Nanobody mutations against a pentapeptide repeat protein

The target is a pentapeptide repeat-containing protein from a Poribacteria bacterium.

Target sequence: MAERPTLEQVTEWVNFERRDELLAADMTGMVMTGAELWGGNLSGLNFRDCVFSGANLFGSDMREADLRGASLVGADLHRTNLRGAIYDDKTQLPPEFPTEDRGLIHERDLPDEEPND

Starting nanobody, numbered sequentially: EVQLVESGGGLVQPGGSLRLSCAASGFSISDYWMSWVRQAPGKGLEWVSYIDPEGDDINYADSVKGRFTISRDNSKNTLYLQMNSLRAEDTASYYCARFRLYESATKVWGQGTLVTVSS

Folding the sequences together gives this model.
Amino acid sequence: MAERPTLEQVTEWVNFERRDELLAADMTGMVMTGAELWGGNLSGLNFRDCVFSGANLFGSDMREADLRGASLVGADLHRTNLRGAIYDDKTQLPPEFPTEDRGLIHERDLPDEEPND
Amino acid sequence: EVQLVESGGGLVQPGGSLRLSCAASGFSISDYWMSWVRQAPGKGLEWVSYIDPEGDDINYADSVKGRFTISRDNSKNTLYLQMNSLRAEDTASYYCARFRLYESATKVWGQGTLVTVSS
Repeated sequence: MAERPTLEQVTEWVNFERRDELLAADMTGMVMTGAELWGGNLSGLNFRDCVFSGANLFGSDMREADLRGASLVGADLHRTNLRGAIYDDKTQLPPEFPTEDRGLIHERDLPDEEPND
Repeated sequence: EVQLVESGGGLVQPGGSLRLSCAASGFSISDYWMSWVRQAPGKGLEWVSYIDPEGDDINYADSVKGRFTISRDNSKNTLYLQMNSLRAEDTASYYCARFRLYESATKVWGQGTLVTVSS
């Protein structure tokens, strides 16, 4: 059974560049409310179903992160790099969020994916 | 070689003021975003404020807005935090940090300065 970290552990790993720990952890569905993740390298990480309400993602690198099912409502996304981040119809985004301009990719638009029935 | 050294912490009464300094050496802060972060005893890190290299993009945590002012003097290679109307919940070790957008690998932390607000 993969270990599920605490919010404090994830925050520490991000702030001190412990990517081995981040890659090994099961963070899916994690409540990240209030997390201080600013300036962090979160690229390519699996955040499916996570809740980022109130989280500080300012200036962080979230390129190619998996955000399917995640909630970003109430997160600080100023200068957050979301290019290539994957979202789906369940992902909760701030009102009128400019997914195309920010470079997010809806899962149905992924290059190798065929339409689901 | 690359260092950030905070100073100006101490014991202060509620409602009082302190000015924190963060002196940088081994690099120029003019190339970096700068931040203040705090950690209350036994608690996790709490972001306080950030400021861009030019001083044009500044933001604060809601808990300190209107009471704290971040500033930088690039010619002195120093970051400041003016803290007014201090409250017991502001008691913490205060750290400065440098970072560039999108790259946590550039992040460097100071060793902290303790602010105690007695109530």

All structures here are computed, and each binding outcome is a prediction from a modelled interface, not a measurement.

Should a variant with W33I and Y50W take priority over its parent, the starting nanobody? The binder's W33 in CDR1 rests against target F58 and R79, and Y50 in CDR2 against F58. Not particularly: predicted binding is about unchanged, so the parent stays. I33 only grazes its partners and L101 leaves F58, but W50 covers target F58 and H78, perhaps compensating.

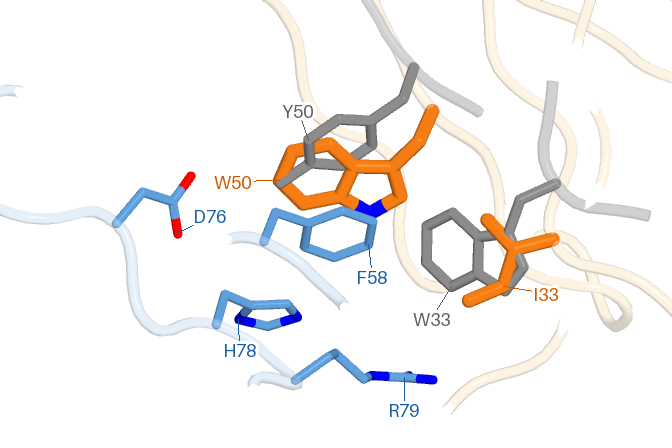
Y50W and W33I near target F58, H78 and R79, with old side chains gray, new ones orange and target residues blue. Only one of the repeated predictions is pictured each time, with dashes for its possible hydrogen bonds; the description keeps to bonds found in a majority of the models.

How do D57S and Y102P affect recognition? D57 in CDR2 forms a salt bridge with target R79, while Y102 in CDR3 hydrogen-bonds to the G59 and R79 backbones and lies against R79, T80 and N81. Predicted recognition suffers. No reliable pose emerges, possibly because serine lacks the charge and proline the backbone NH.

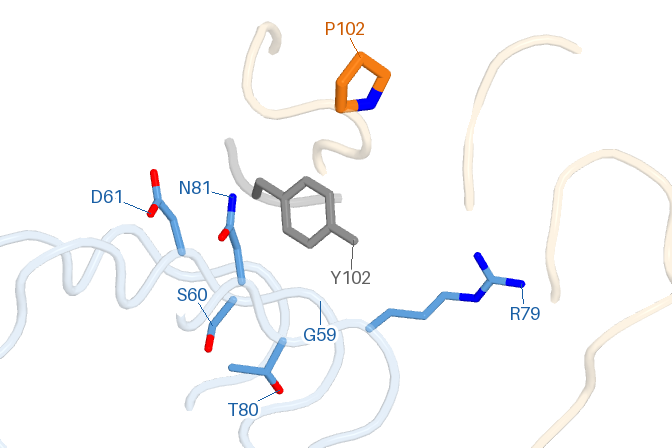
Y102P, laid onto the parent's pose, near target G59, R79 and N81.

Are D57E, S104G and T106S an upgrade? Besides D57's salt bridge, CDR3's S104 touches target G40 and hydrogen-bonds to the N41 backbone, and T106 brushes E17. Yes, this is a predicted upgrade and becomes the parent. E57 keeps the bridge, while the backbones of G104 and S106 bond to target D61 and E17. Glycine's flexibility may let the loop settle, though no mutation is tested alone.

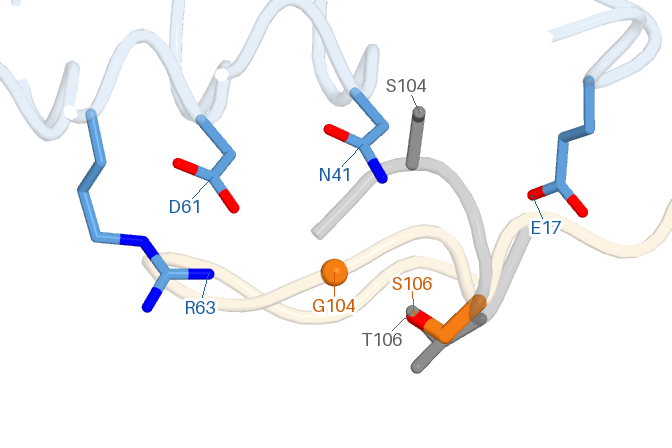
S104G and T106S near target E17, N41 and D61, with the old binder laid onto the new pose.

Should Y50H, A97K and G104S be prioritized? Y50 meets target F58, A97 at the base of CDR3 grazes W38, and G104's backbone bonds to D61. No, predicted binding falls sharply. The variant has no dependable pose, but a long, charged lysine could be hard to fit beside W38.

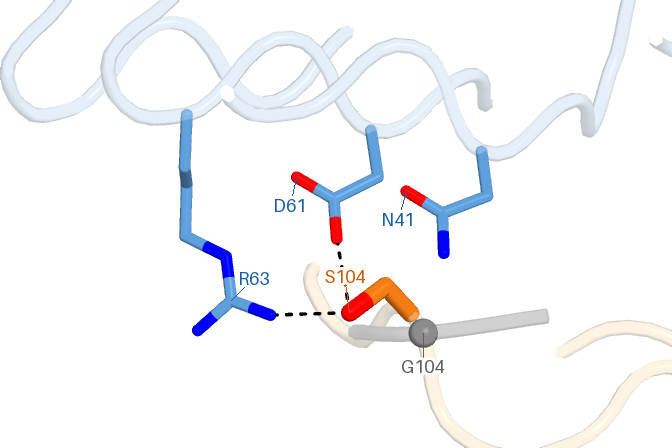
G104S near target N41, D61 and R63.

What do S35N, E103F and G104P do to recognition? S35 in CDR1 sits against target W38, E103 in CDR3 skims D61 and R63, and G104 bonds to D61. Modelled recognition weakens. N35 still meets W38, F103 finds no lasting partner, and P104 touches G40, N41 and D61 without the hydrogen bond. Losing that bond and the one from K107's backbone to target E17 may explain the decline.

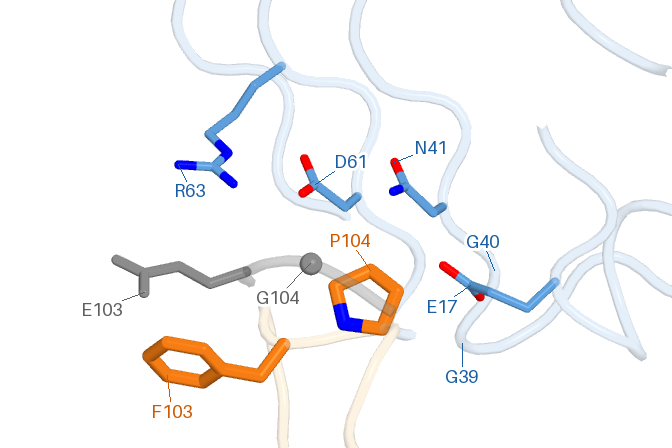
G104P and E103F near target G40, N41, D61 and R63.

Do L101V and Y102S improve on the parent? In its CDR3, L101 lies against target G59 and R79, and Y102 against R79 and N81. Yes, predicted binding improves, and this variant is the new parent. V101 adds contact with F58, and S102 hydrogen-bonds to N81 and the G59 and R79 backbones. The smaller pair probably lets the loop lie closer.

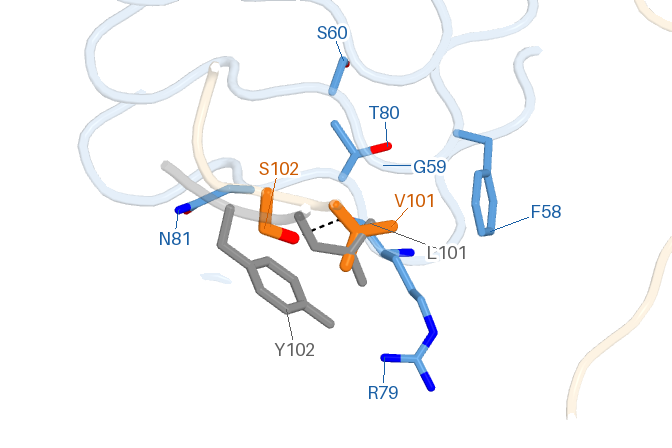
Y102S and L101V near target F58, G59, R79 and N81.

Is a variant with Y50S and S102V worth prioritizing? Y50 covers target F58, and S102 bonds to G59, R79 and N81. No, expected binding drops steeply. Neither new residue holds a stable contact. Serine is probably too small to cover F58, and branched valine may disturb the loop's fit.

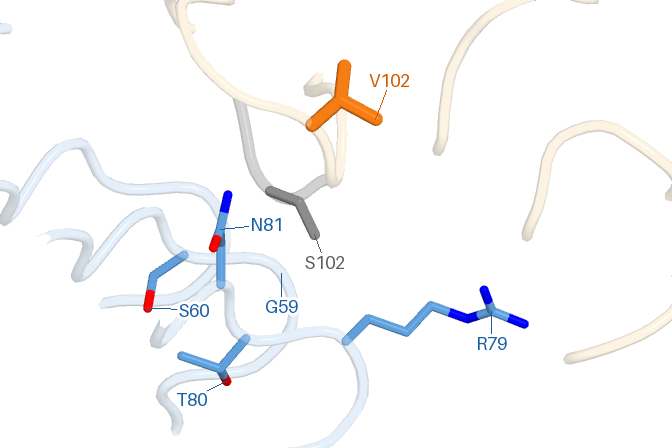
S102V near target G59, R79 and N81.

How does recognition respond to V101L and G104Y? V101 contacts target F58, G59 and R79, while G104 now only skims E17, N41 and D61. It is predicted to suffer. L101 misses F58, Y104 rests only on N41, and S102 loses its hydrogen bonds, suggesting that the loop is displaced.

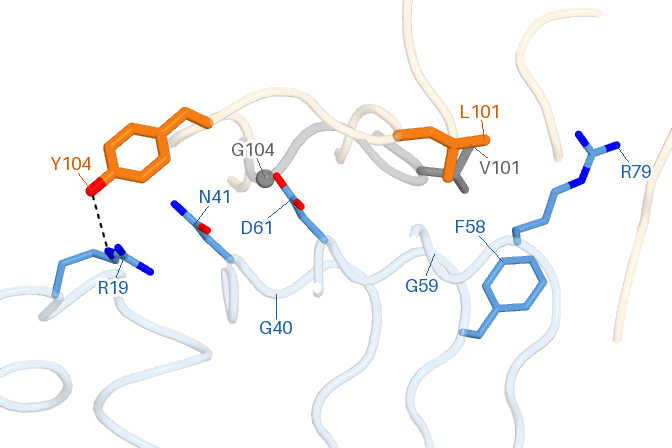
V101L and G104Y near target N41, F58, G59 and R79.

Are R100Q, G104Y and S106H a step up? In CDR3, R100 grazes target G39 and G59, G104 skims E17, N41 and D61, and S106 rests on E17. Yes, the prediction is an upgrade, and all three carry into the new parent. Q100 remains peripheral, but Y104 now spreads over E17, G39, G40, N41 and D61, hydrogen-bonding to E17 and, through its backbone, D61. H106 and K107's backbone also bond to E17. Glycines leave a surface open to a flat ring, though the previous variant suggests that tyrosine's fit depends on its neighbours.

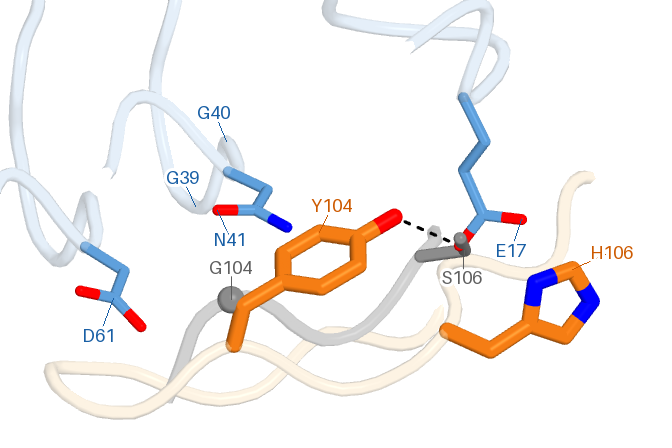
G104Y and S106H near target E17, G39, G40, N41 and D61.

Should A97N and S102P move up the queue? A97 just reaches target W38, and S102 hydrogen-bonds to N81 and the G59 backbone. No, predicted binding falls a long way. N97 adds little, and P102 keeps a backbone bond to N81 but loses G59, plausibly for want of an NH. Framework W47 also loses its bond to target E36, and V101 leaves F58.

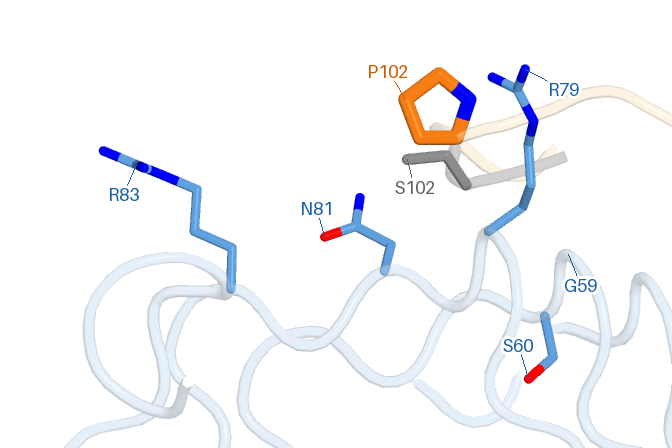
S102P near target G59, R79 and N81.

What happens to recognition with Y50L and A97M? Y50 lies against target F58, and A97 at the edge of W38. Modelled recognition suffers badly. L50 and M97 both contact those partners, yet the binder's F99 and V101 leave F58 and W47's bond to E36 breaks. Extra bulk at 97 or the missing ring at 50 may shift the whole binder.

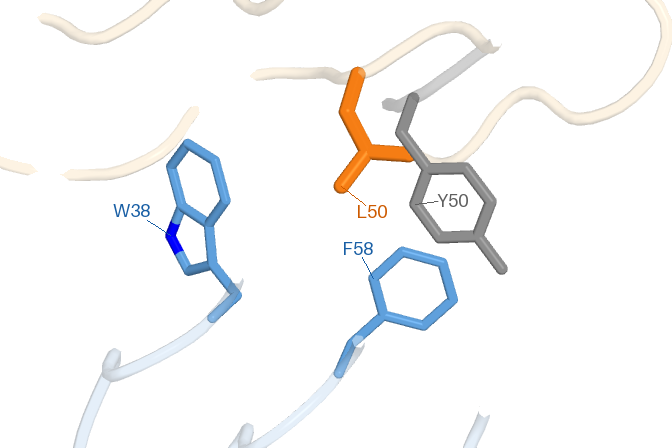
Y50L near target W38 and F58.

Do Y50L, F99Y and H106F make an upgrade? Y50 meets target F58, F99 in CDR3 spans W38 and F58, and H106 hydrogen-bonds to E17. No, they are a large predicted downgrade. No credible pose emerges, so the cause is uncertain, although phenylalanine cannot supply histidine's hydrogen bond.

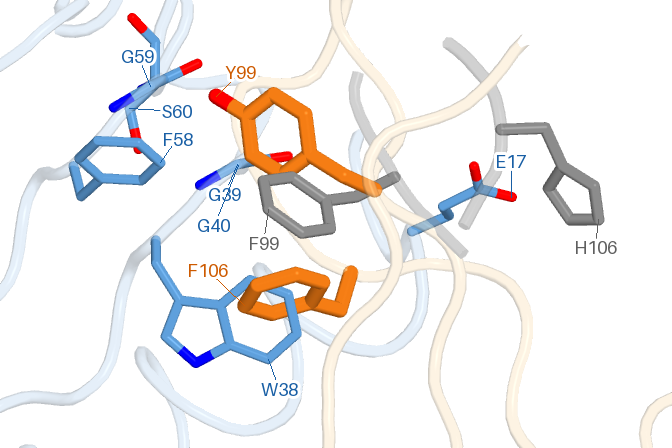
F99Y and H106F, laid onto the parent's pose, near target E17, W38 and F58.

Do E57W, Q100Y and Y104T deserve priority? E57 pairs with target R79, Q100 grazes G39 and G59, and Y104 covers the patch from E17 to D61. No, computed binding is much weaker. All three new residues make only glancing contact, and losing both the salt bridge and the ring at 104 probably accounts for the fall.

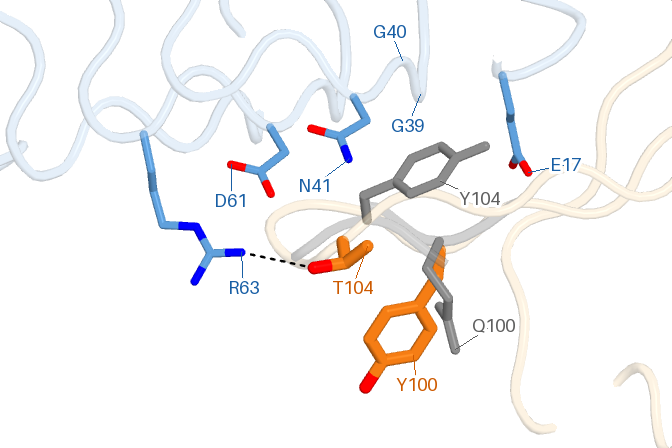
Y104T and Q100Y near target E17, G39, N41 and D61.

How do F99L and Y104S bear on recognition? F99 spans target W38 and F58, and Y104 lies across G39 and G40 while bonding to E17 and D61. Predicted recognition is far poorer. L99 reaches only W38, and S104 keeps just the backbone bond to D61. Both seem too small to replace the rings, and W47 and K107 lose their bonds to target E36 and E17.

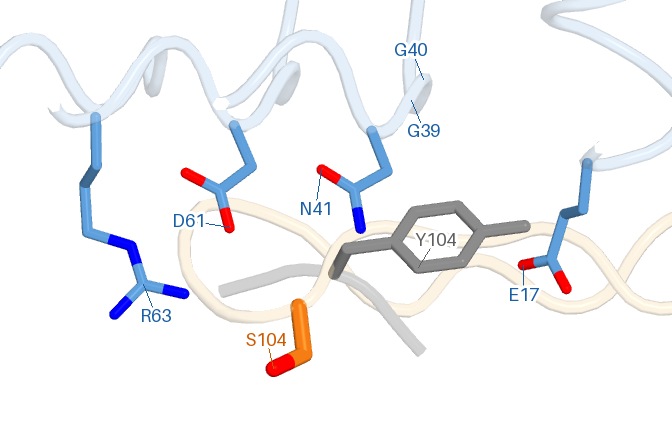
Y104S near target E17, G39, G40 and D61.

Would Y50R, Y104K and K107Y be an upgrade? Y50 and Y104 cover target F58 and the G39 patch, while CDR3's K107 lies along W38 and G39 and hydrogen-bonds to N15, E17 and the W38 backbone. No, the predicted downgrade is severe. No trustworthy pose is found, perhaps because several anchors change at once.

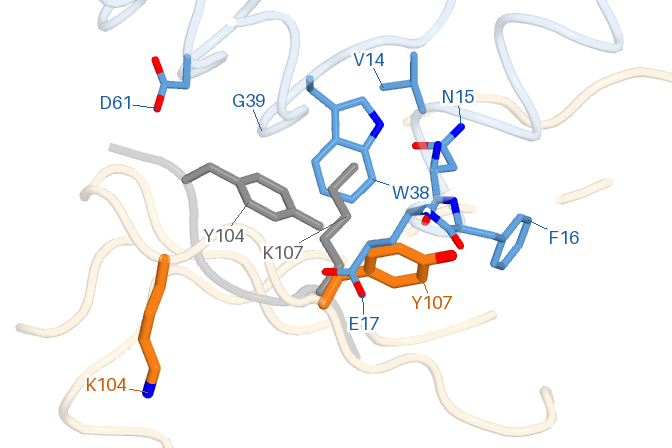
K107Y and Y104K, laid onto the parent's pose, near target N15, E17, W38 and D61.

Should E57D, F99Y and Y104N be prioritized? E57 pairs with target R79, F99 spans W38 and F58, and Y104 is anchored at E17 and D61. No, predicted binding declines heavily. Y99 keeps both aromatic partners, but D57 has no steady contact and N104 only brushes D61 and R63. Aspartate bridged to R79 in the starting design, so its failure here may reflect a shifted pose as much as a shorter reach.

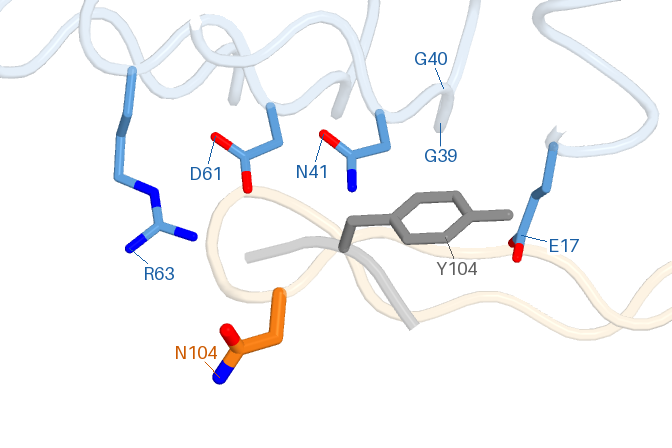
Y104N near target E17, N41, D61 and R63.

The best design is the last parent, carrying D57E, R100Q, L101V, Y102S, S104Y and T106H relative to the start. It is predicted to bind far better, with a confidently modelled interface.

Final sequence: EVQLVESGGGLVQPGGSLRLSCAASGFSISDYWMSWVRQAPGKGLEWVSYIDPEGDEINYADSVKGRFTISRDNSKNTLYLQMNSLRAEDTASYYCARFQVSEYAHKVWGQGTLVTVSS

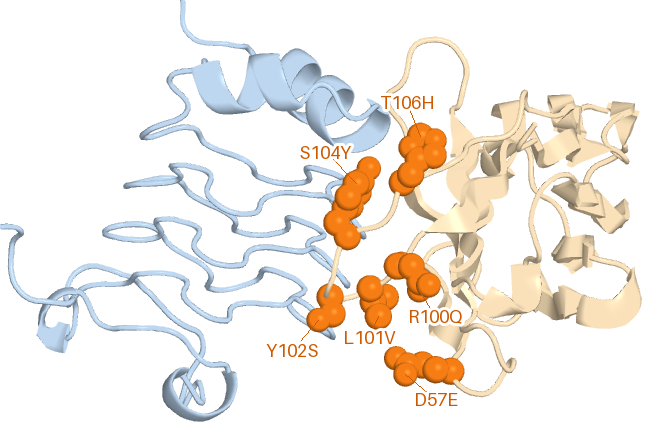
The final complex, with the target pale blue, the binder pale orange and side chains that differ from the start as orange spheres.

The predictions favor covering target W38 and F58 with aromatic side chains: phenylalanine at binder position 99 and tyrosine, or possibly tryptophan, at 50, supported by W33, W47 and W109. Target R79 suits an acidic partner at 57, glutamate in the best design. In CDR3, compact V101 and S102 fit along target G59 and N81. With those in place, the predictions favor Y104 over the glycine patch, H106 as a polar partner for E17, and K107 bonding to N15 and the W38 backbone.

They disfavor proline at 102 or 104, anything larger than alanine at 97, small, aliphatic or basic replacements at 50, and giving up Y104 once it is seated. Because every variant combines mutations, these preferences are inferences about residues working together.